Substitutions in a nanobody against an Ig-like domain-containing protein

The target is an Ig-like domain-containing protein: MNKIRFILGEDKHVKLLVRSPNDEPFTILTASYELARYTDIVVQGECDINEHYLDCKIAPKEKGTHILEVTYTVADSIRKARIEVEVV

The starting nanobody, numbered sequentially along its chain, is: EVQLVESGGGLVQPGGSLRLSCAASGFTFSDYTMSWVRQAPGKGLEWIGRISTGGGTEYNPSLESLVTISRDNSKNTLYLQMNSLRAEDTATYYCARLLTFPGPDRYIYVQDVWGQGTTVTVSS

Predicted complex (target, then binder):
């Protein structure tokens, strides 16, 4: 499983491309993220929406393995993506 | 260190063709799906397409007739061939390393390494 890697103290943009099956047209209306370690949300914020790209600027506050959960809205549906993040 | 460096940009006349290159270093290039993305002045990011480790390609449907992505794993190099260029294709072109994560009904592509970009200007 591929992980996104950070070094504690850096911030960087995590850019996600969202696609639909069969490339049907869609619009992303809202997007936000939570970076969590175990059950604790360590950092959260909004993502900038750039067409079908979600741009989440993340500055982790703790070392260790985290889950980045990105929540976005498409045509009244709430969607989520979960990505493993390692902070060293 | 992981790096991507684009080259081959420049001035081209409408109707012309251009081939961009992306030199990869610091990682095992053949293990990763690679992608091209562009950004026109004052506009947002536009995904162009991707090429899998095995050479299979997938394109933004709006650009599919204009572009071809290829790779040479022995040279750690990604290519973008563009044909029949128009003024609206003026942009900074980026290569990016792409991670794909399964979703319920969508692919989420995380582009974790980006180059600095190469600028293409289509102008008479």
């Amino acid at each position: 499983m591929n992980k996104i890697r950070f070094i504690l103290g850096e911030d960087k943009h995590v850019k996600l491309l969202v696609r639909s099956p069969n490339d049907e047209p869609f619009t992303i209306l809202t997007a936000s993220y939570e970076l969590a370690r175990y059950t604790d949300i360590v950092v959260q914020g909004e993502c900038d929406i750039n067409e079908h790209y979600l741009d989440c600027k993340i500055a982790p506050k703790e070392k260790g393995t985290h889950i980045l959960e990105v929540t976005y809205t498409v045509a009244d549906s709430i969607r989520k993506a979960r990505i493993e993040v390692e902070v060293v | 260190e992981v790096q991507l460096v684009e080259s081959g940009g420049g001035l081209v006349q409408p109707g012309g063709s251009l081939r961009l290159s992306c030199a990869a270093s610091g990682f095992t290039f053949s293990d990763y799906t690679m992608s091209w993305v562009r950004q026109a002045p004052g506009k947002g990011l536009e995904w162009i397409g991707r090429i899998s480790t095995g050479g299979g390609t997938e394109y933004n449907p709006s650009l599919e007739s204009l572009v071809t992505i290829s790779r040479d794993n022995s040279k750690n190099t990604l290519y973008l061939q563009m044909n029949s260029l128009r003024a609206e294709d003026t942009a900074t072109y980026y290569c990016a390393r792409l991670l794909t994560f399964p979703g319920p009904d969508r692919y989420i592509y995380v582009q974790d390494v980006w180059g600095q970009g190469t600028t293409v200007t289509v102008s008479s």

All structures and changes in binding described here are computed predictions, not measurements.

What does D105I+Y109I do in the binder's CDR3 loop? Predicted binding is essentially unchanged, so the starting design remains the incumbent, the best so far and the basis for the next trial. Binder position 105 loses its salt bridge to target R79. I109 gives up tyrosine's contacts with target R19 but keeps its packing and backbone hydrogen bond with target L17, which may be what matters more.

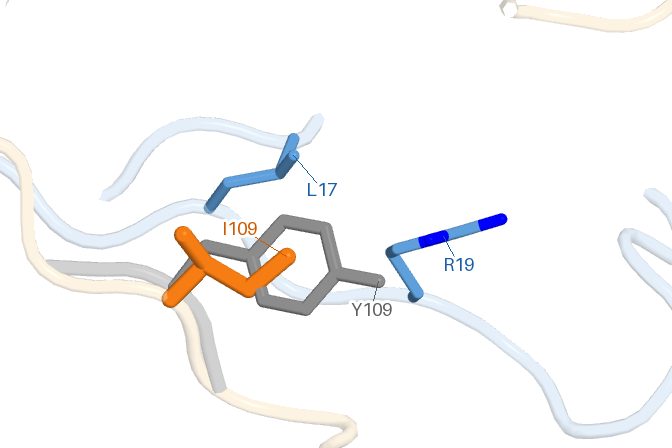
Y109I beside target L17 and R19, with the old side chain gray, the new one orange and target residues blue. Only one of the repeated predictions is pictured each time, with dashes for its possible hydrogen bonds; the text counts only contacts that most of the models share.

How does D105V+I108Y, also in CDR3, compare? Predicted affinity stays about level, and the incumbent stands. The salt bridge to target R79 goes again, suggesting that it is dispensable. Binder Y108 still lies against target L16 and A81, though no longer against V18 and Y72.

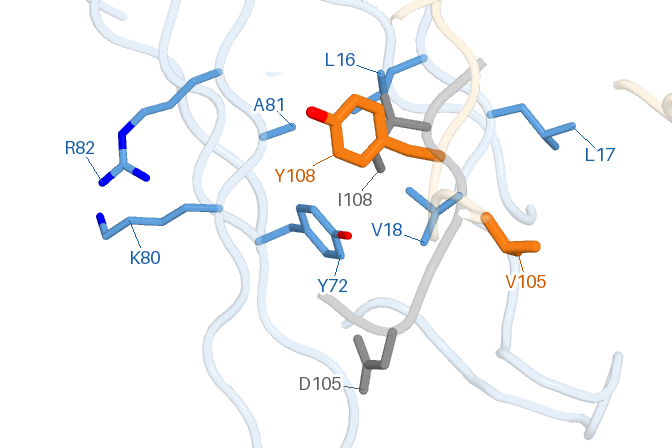
I108Y+D105V, with target residues including L16, V18, Y72 and A81.

What happens with E58D+F101Y, in CDR2 and CDR3? Predicted binding is improved, and this design becomes the incumbent. The shorter binder D58 keeps the salt bridge to target R19. Binder Y101 retains the ring's contacts with target N2 and I83 and adds a hydrogen bond to the N2 backbone. That bond is a plausible source of the gain, although either substitution could contribute.

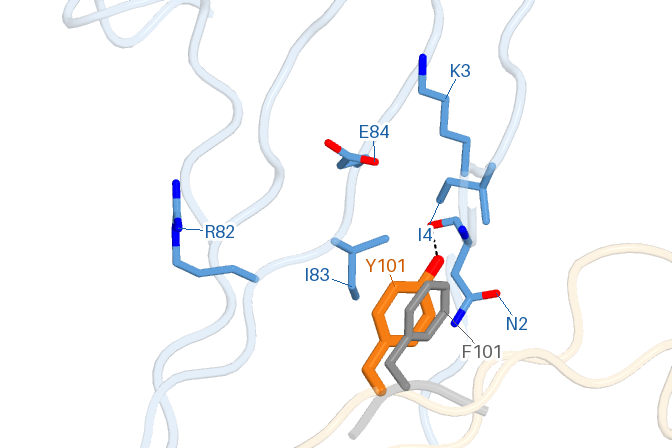
F101Y among target residues including N2, I4 and I83.

Where does Y101F+Y109D lead? Predicted affinity falls sharply. The complex cannot be modelled reliably, so no contacts explain the result. Y101F merely restores the starting residue, which casts more suspicion on the small, charged D109 that replaces the binder's ring beside target L17.

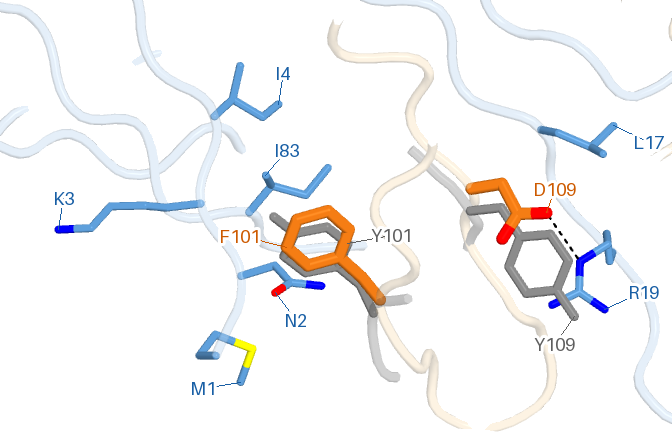
Y101F+Y109D, with target residues including N2, L17, R19 and I83.

What about D58L+Y109Q? This pair is expected to hurt badly, and again the binder's placement is too uncertain to read contacts from. Leucine cannot form a salt bridge with target R19, and glutamine offers target L17 little nonpolar surface, so either change might be responsible.

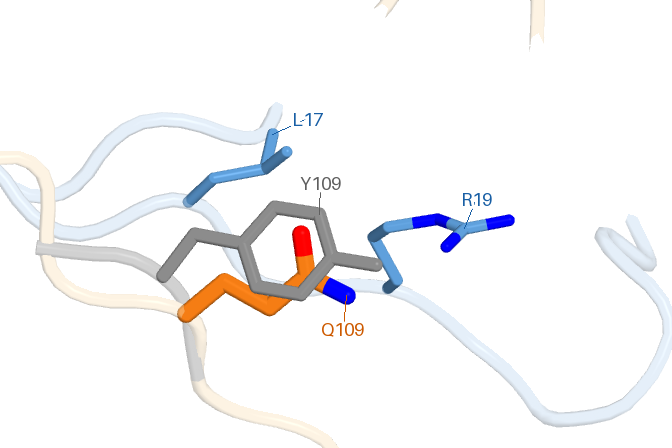
Y109Q beside target L17 and R19.

How does Y109D+Q111M, both in CDR3, fare? Predicted binding is much weaker. Binder D109 gains a salt bridge to target R19, and M111 settles against target K15 and Y53, which glutamine only grazed. Yet the D109 side chain no longer covers target L17. Losing that nonpolar contact may outweigh the additions, though the methionine could carry a cost of its own.

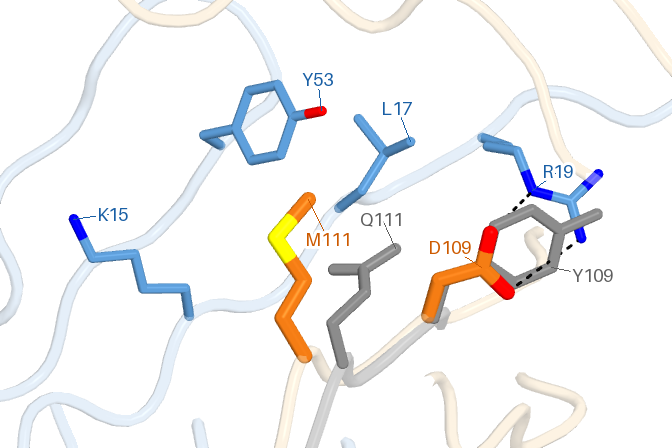
Y109D+Q111M with target K15, L17, R19 and Y53.

What follows from Y101W+R106L in CDR3? Predicted binding is reduced. Binder W101 hydrogen bonds to the target backbone at R82 instead of N2. L106 removes a positive charge from beside target R79 and still touches V18 and F26. Any relief from repulsion is apparently outweighed, but the trial cannot assign the loss to either substitution.

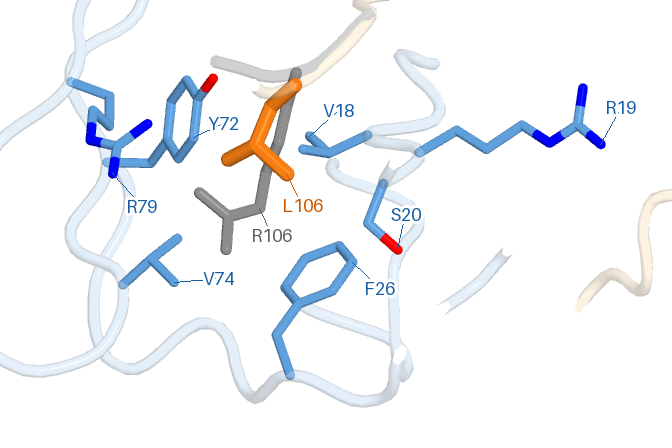
R106L among target residues including V18, S20, F26 and R79.

And L98T+R106D, in the same loop? Predicted affinity rises greatly, and both substitutions join the incumbent. Binder R106 held a positive charge near target R79, whereas D106 forms a salt bridge with it, taking over from binder D105, and also hydrogen bonds to target Y72. Turning repulsion into attraction is the likeliest explanation. Binder position 98 makes no lasting target contact before or after, though an indirect effect is possible.

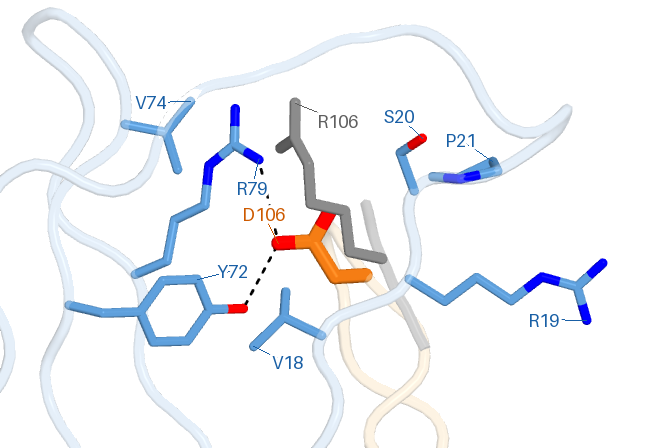
R106D among target residues including V18, Y72 and R79.

What is the effect of I108Y+Y109A? The pair is expected to reduce affinity greatly. Binder A109 keeps the backbone hydrogen bond to target L17, but its methyl group cannot replace the ring's contacts with L17 and R19. Binder Y108 loses target V18 and Y72 while gaining a hydrogen bond to the R82 backbone. Since I108Y was tolerated in an earlier design, the alanine seems the likelier cause.

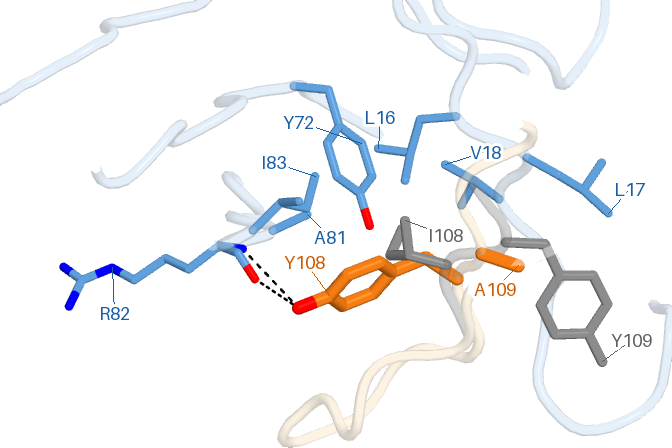
I108Y+Y109A, with target residues including L16, L17, A81 and R82.

What comes of S52T+Q111H, in CDR2 and CDR3? Predicted binding is stronger, making this the new incumbent. Binder H111 preserves glutamine's hydrogen bonds to target Y53 and the K15 backbone, and its ring now rests against Y53. A side chain that is both polar and flat may suit this spot. Binder position 52 has no steady contact with the target, but its share is not tested separately.

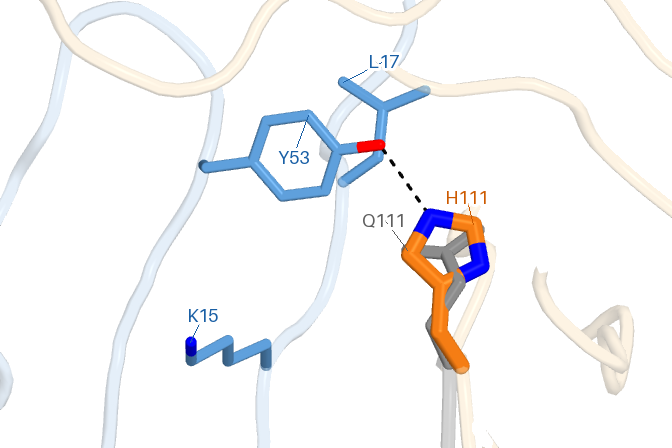
Q111H with target K15, L17 and Y53.

How does the binder respond to L99N+D106I in CDR3? Predicted affinity falls steeply. Binder I106 still touches target V18 but can form neither the hydrogen bond to Y72 nor the salt bridge to R79. The polar N99 meanwhile loses leucine's contact with target I4. Both losses probably matter.

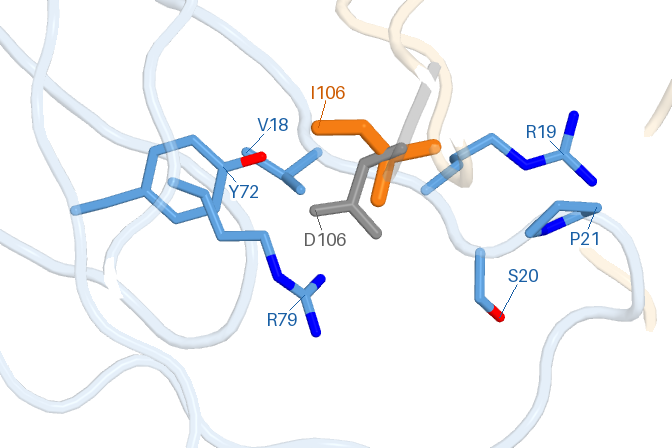
D106I among target residues including V18, Y72 and R79.

What does D106V+Y107F bring? Predicted binding is greatly reduced. Binder position 107 holds target R19 through a backbone hydrogen bond, which phenylalanine preserves. V106, like isoleucine, forfeits the polar links to target Y72 and R79, pointing again to the value of the aspartate.

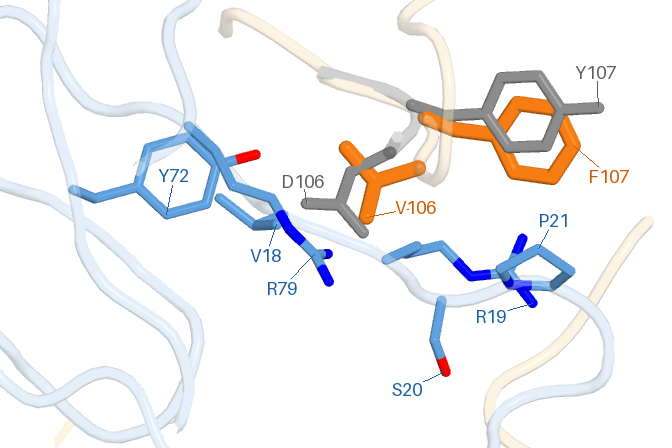
D106V+Y107F, with target residues including R19, Y72 and R79.

How does D106E+H111M turn out? It is expected to hurt a great deal. Binder E106 keeps the bonds to target Y72 and R79, so its contacts do not explain the drop. M111 loses the hydrogen bond to target Y53, and the binder's framework residues V37 and W47 also lose touch with Y53, suggesting a disturbance around that tyrosine.

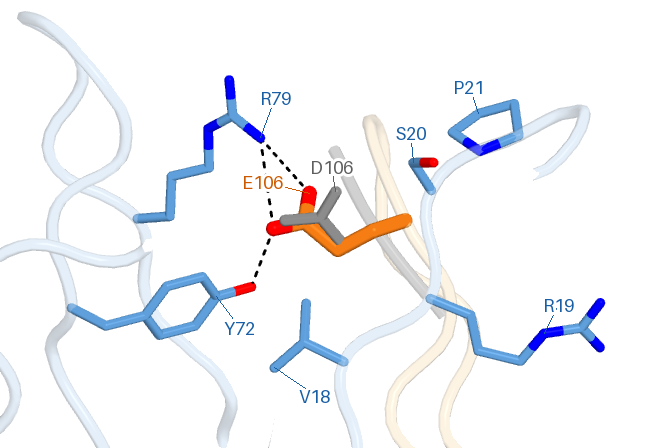
D106E among target residues including V18, Y72 and R79.

What about D58E+H111M? Predicted binding is far weaker here too. Binder E58, the starting residue, keeps the salt bridge to target R19, while the same losses around target Y53 recur. The repetition implicates the methionine, although the longer acid at 58 may add to the cost.

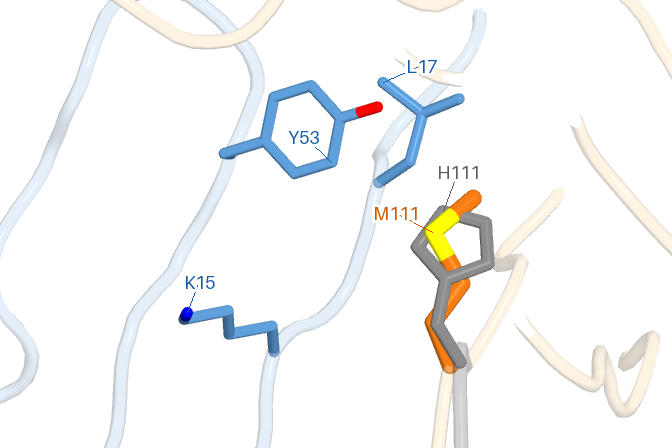
H111M with target K15, L17 and Y53.

What happens with L99D+D105M? Predicted affinity falls a long way. Binder M105 lies against target R79, much as aspartate did. D99 loses target I4 and only brushes N2, and binder Y101 also stops packing against N2. Together with the asparagine trial, this suggests that position 99 needs a nonpolar side chain.

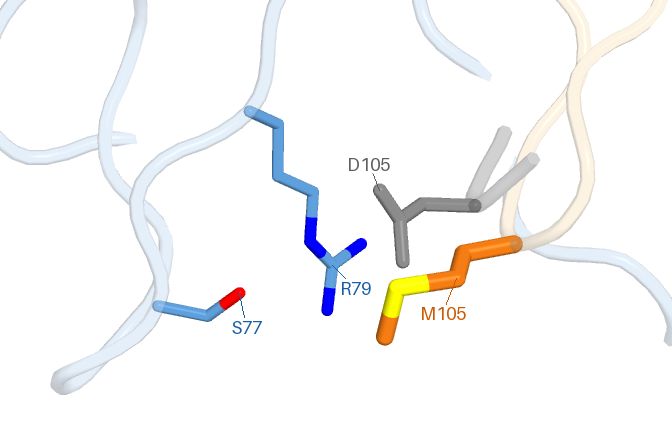
D105M beside target S77 and R79.

How does Y59L+Y101L, in CDR2 and CDR3, compare? The pair is expected to reduce affinity. Binder position 59 only skims target R19 with either residue. L101 still reaches target I83 but loses both the packing and the hydrogen bond at N2, which is the more likely cause.

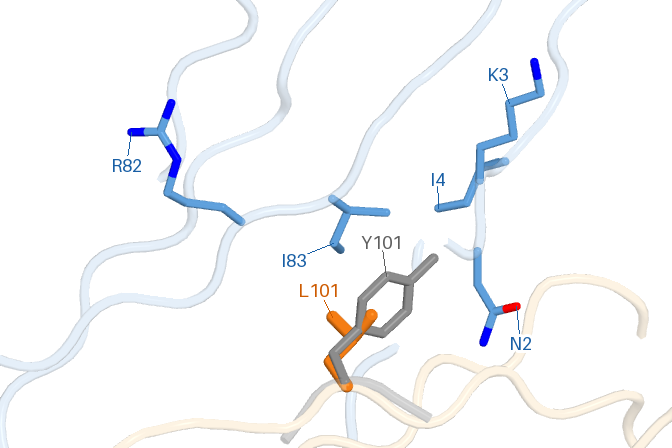
Y101L among target residues including N2, I4 and I83.

Where does D105K+Y109M lead? Predicted binding is weaker, though the drop is smaller than in the trials with aspartate, glutamine or alanine at 109. Binder M109 still covers target L17 and R19 but lacks the hydrogen bond to R19. K105 puts a positive side chain beside target R79, which may also be unfavorable.

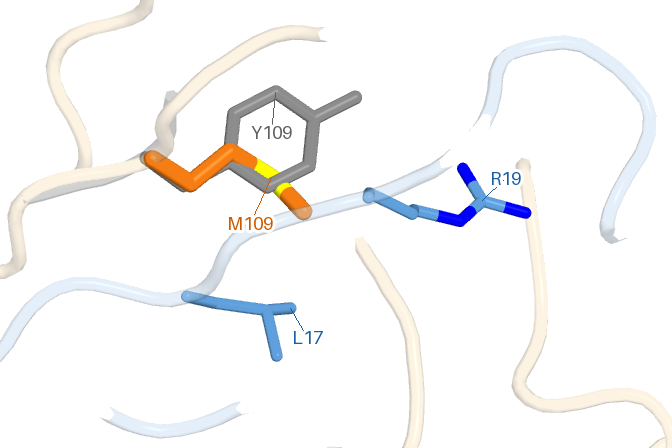
Y109M beside target L17 and R19.

What does D106E+H111F do? Predicted affinity falls sharply. Binder E106 again keeps its polar contacts. F111 leans on target L17 instead of Y53, and binder V37 and W47 no longer pack against Y53. A ring alone seems insufficient at 111, but glutamate at 106 is never tried alone and may share the blame.

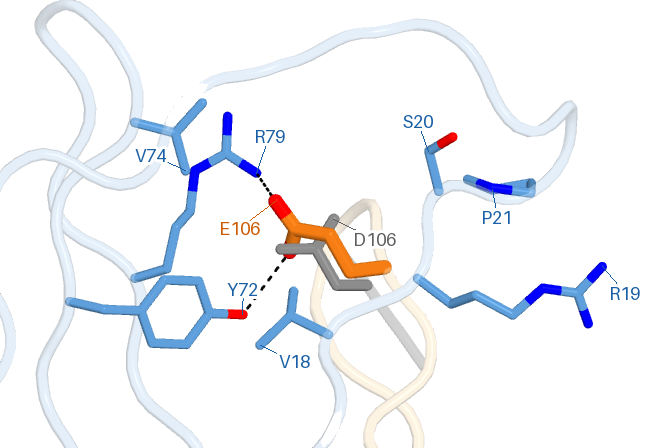
D106E among target residues including Y72, V74 and R79.

The best design overall carries S52T+E58D+L98T+F101Y+R106D+Q111H, and its predicted binding is far stronger than that of the starting nanobody, with a confidently modelled interface: EVQLVESGGGLVQPGGSLRLSCAASGFTFSDYTMSWVRQAPGKGLEWIGRITTGGGTDYNPSLESLVTISRDNSKNTLYLQMNSLRAEDTATYYCARTLTYPGPDDYIYVHDVWGQGTTVTVSS

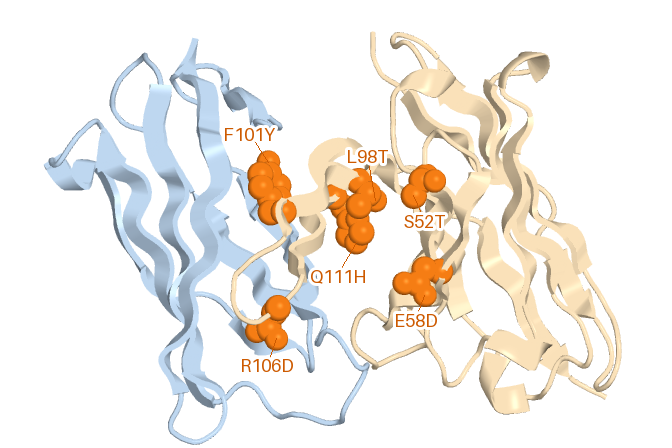
The whole final complex, with the target pale blue, the binder pale orange and side chains that differ from the start as orange spheres.

The predictions favor a binder whose CDR3 runs alongside a target strand, with backbone hydrogen bonds from binder positions 107, 109 and 111 to target R19, L17 and K15. Binder I108 and V110 cover the nonpolar surface around target L16, while framework V37, L45 and W47 gather around target Y53.

On that base, they favor aspartate at binder 106, facing target R79 and Y72, and histidine at 111, both touching and hydrogen bonding to target Y53. Binder 109 appears to need nonpolar bulk against target L17, with tyrosine retained and isoleucine tolerated. Leucine at binder 99 and tyrosine at 101 suit the patch formed by target N2, I4 and I83, and aspartate at 58 pairs with target R19. Binder 105 looks more forgiving.

The predictions disfavor a positive or purely nonpolar side chain at binder 106, a small or strongly polar one at 109, a polar one at 99, and methionine or phenylalanine at 111. Because every trial changes a pair of residues, each of these preferences remains an inference.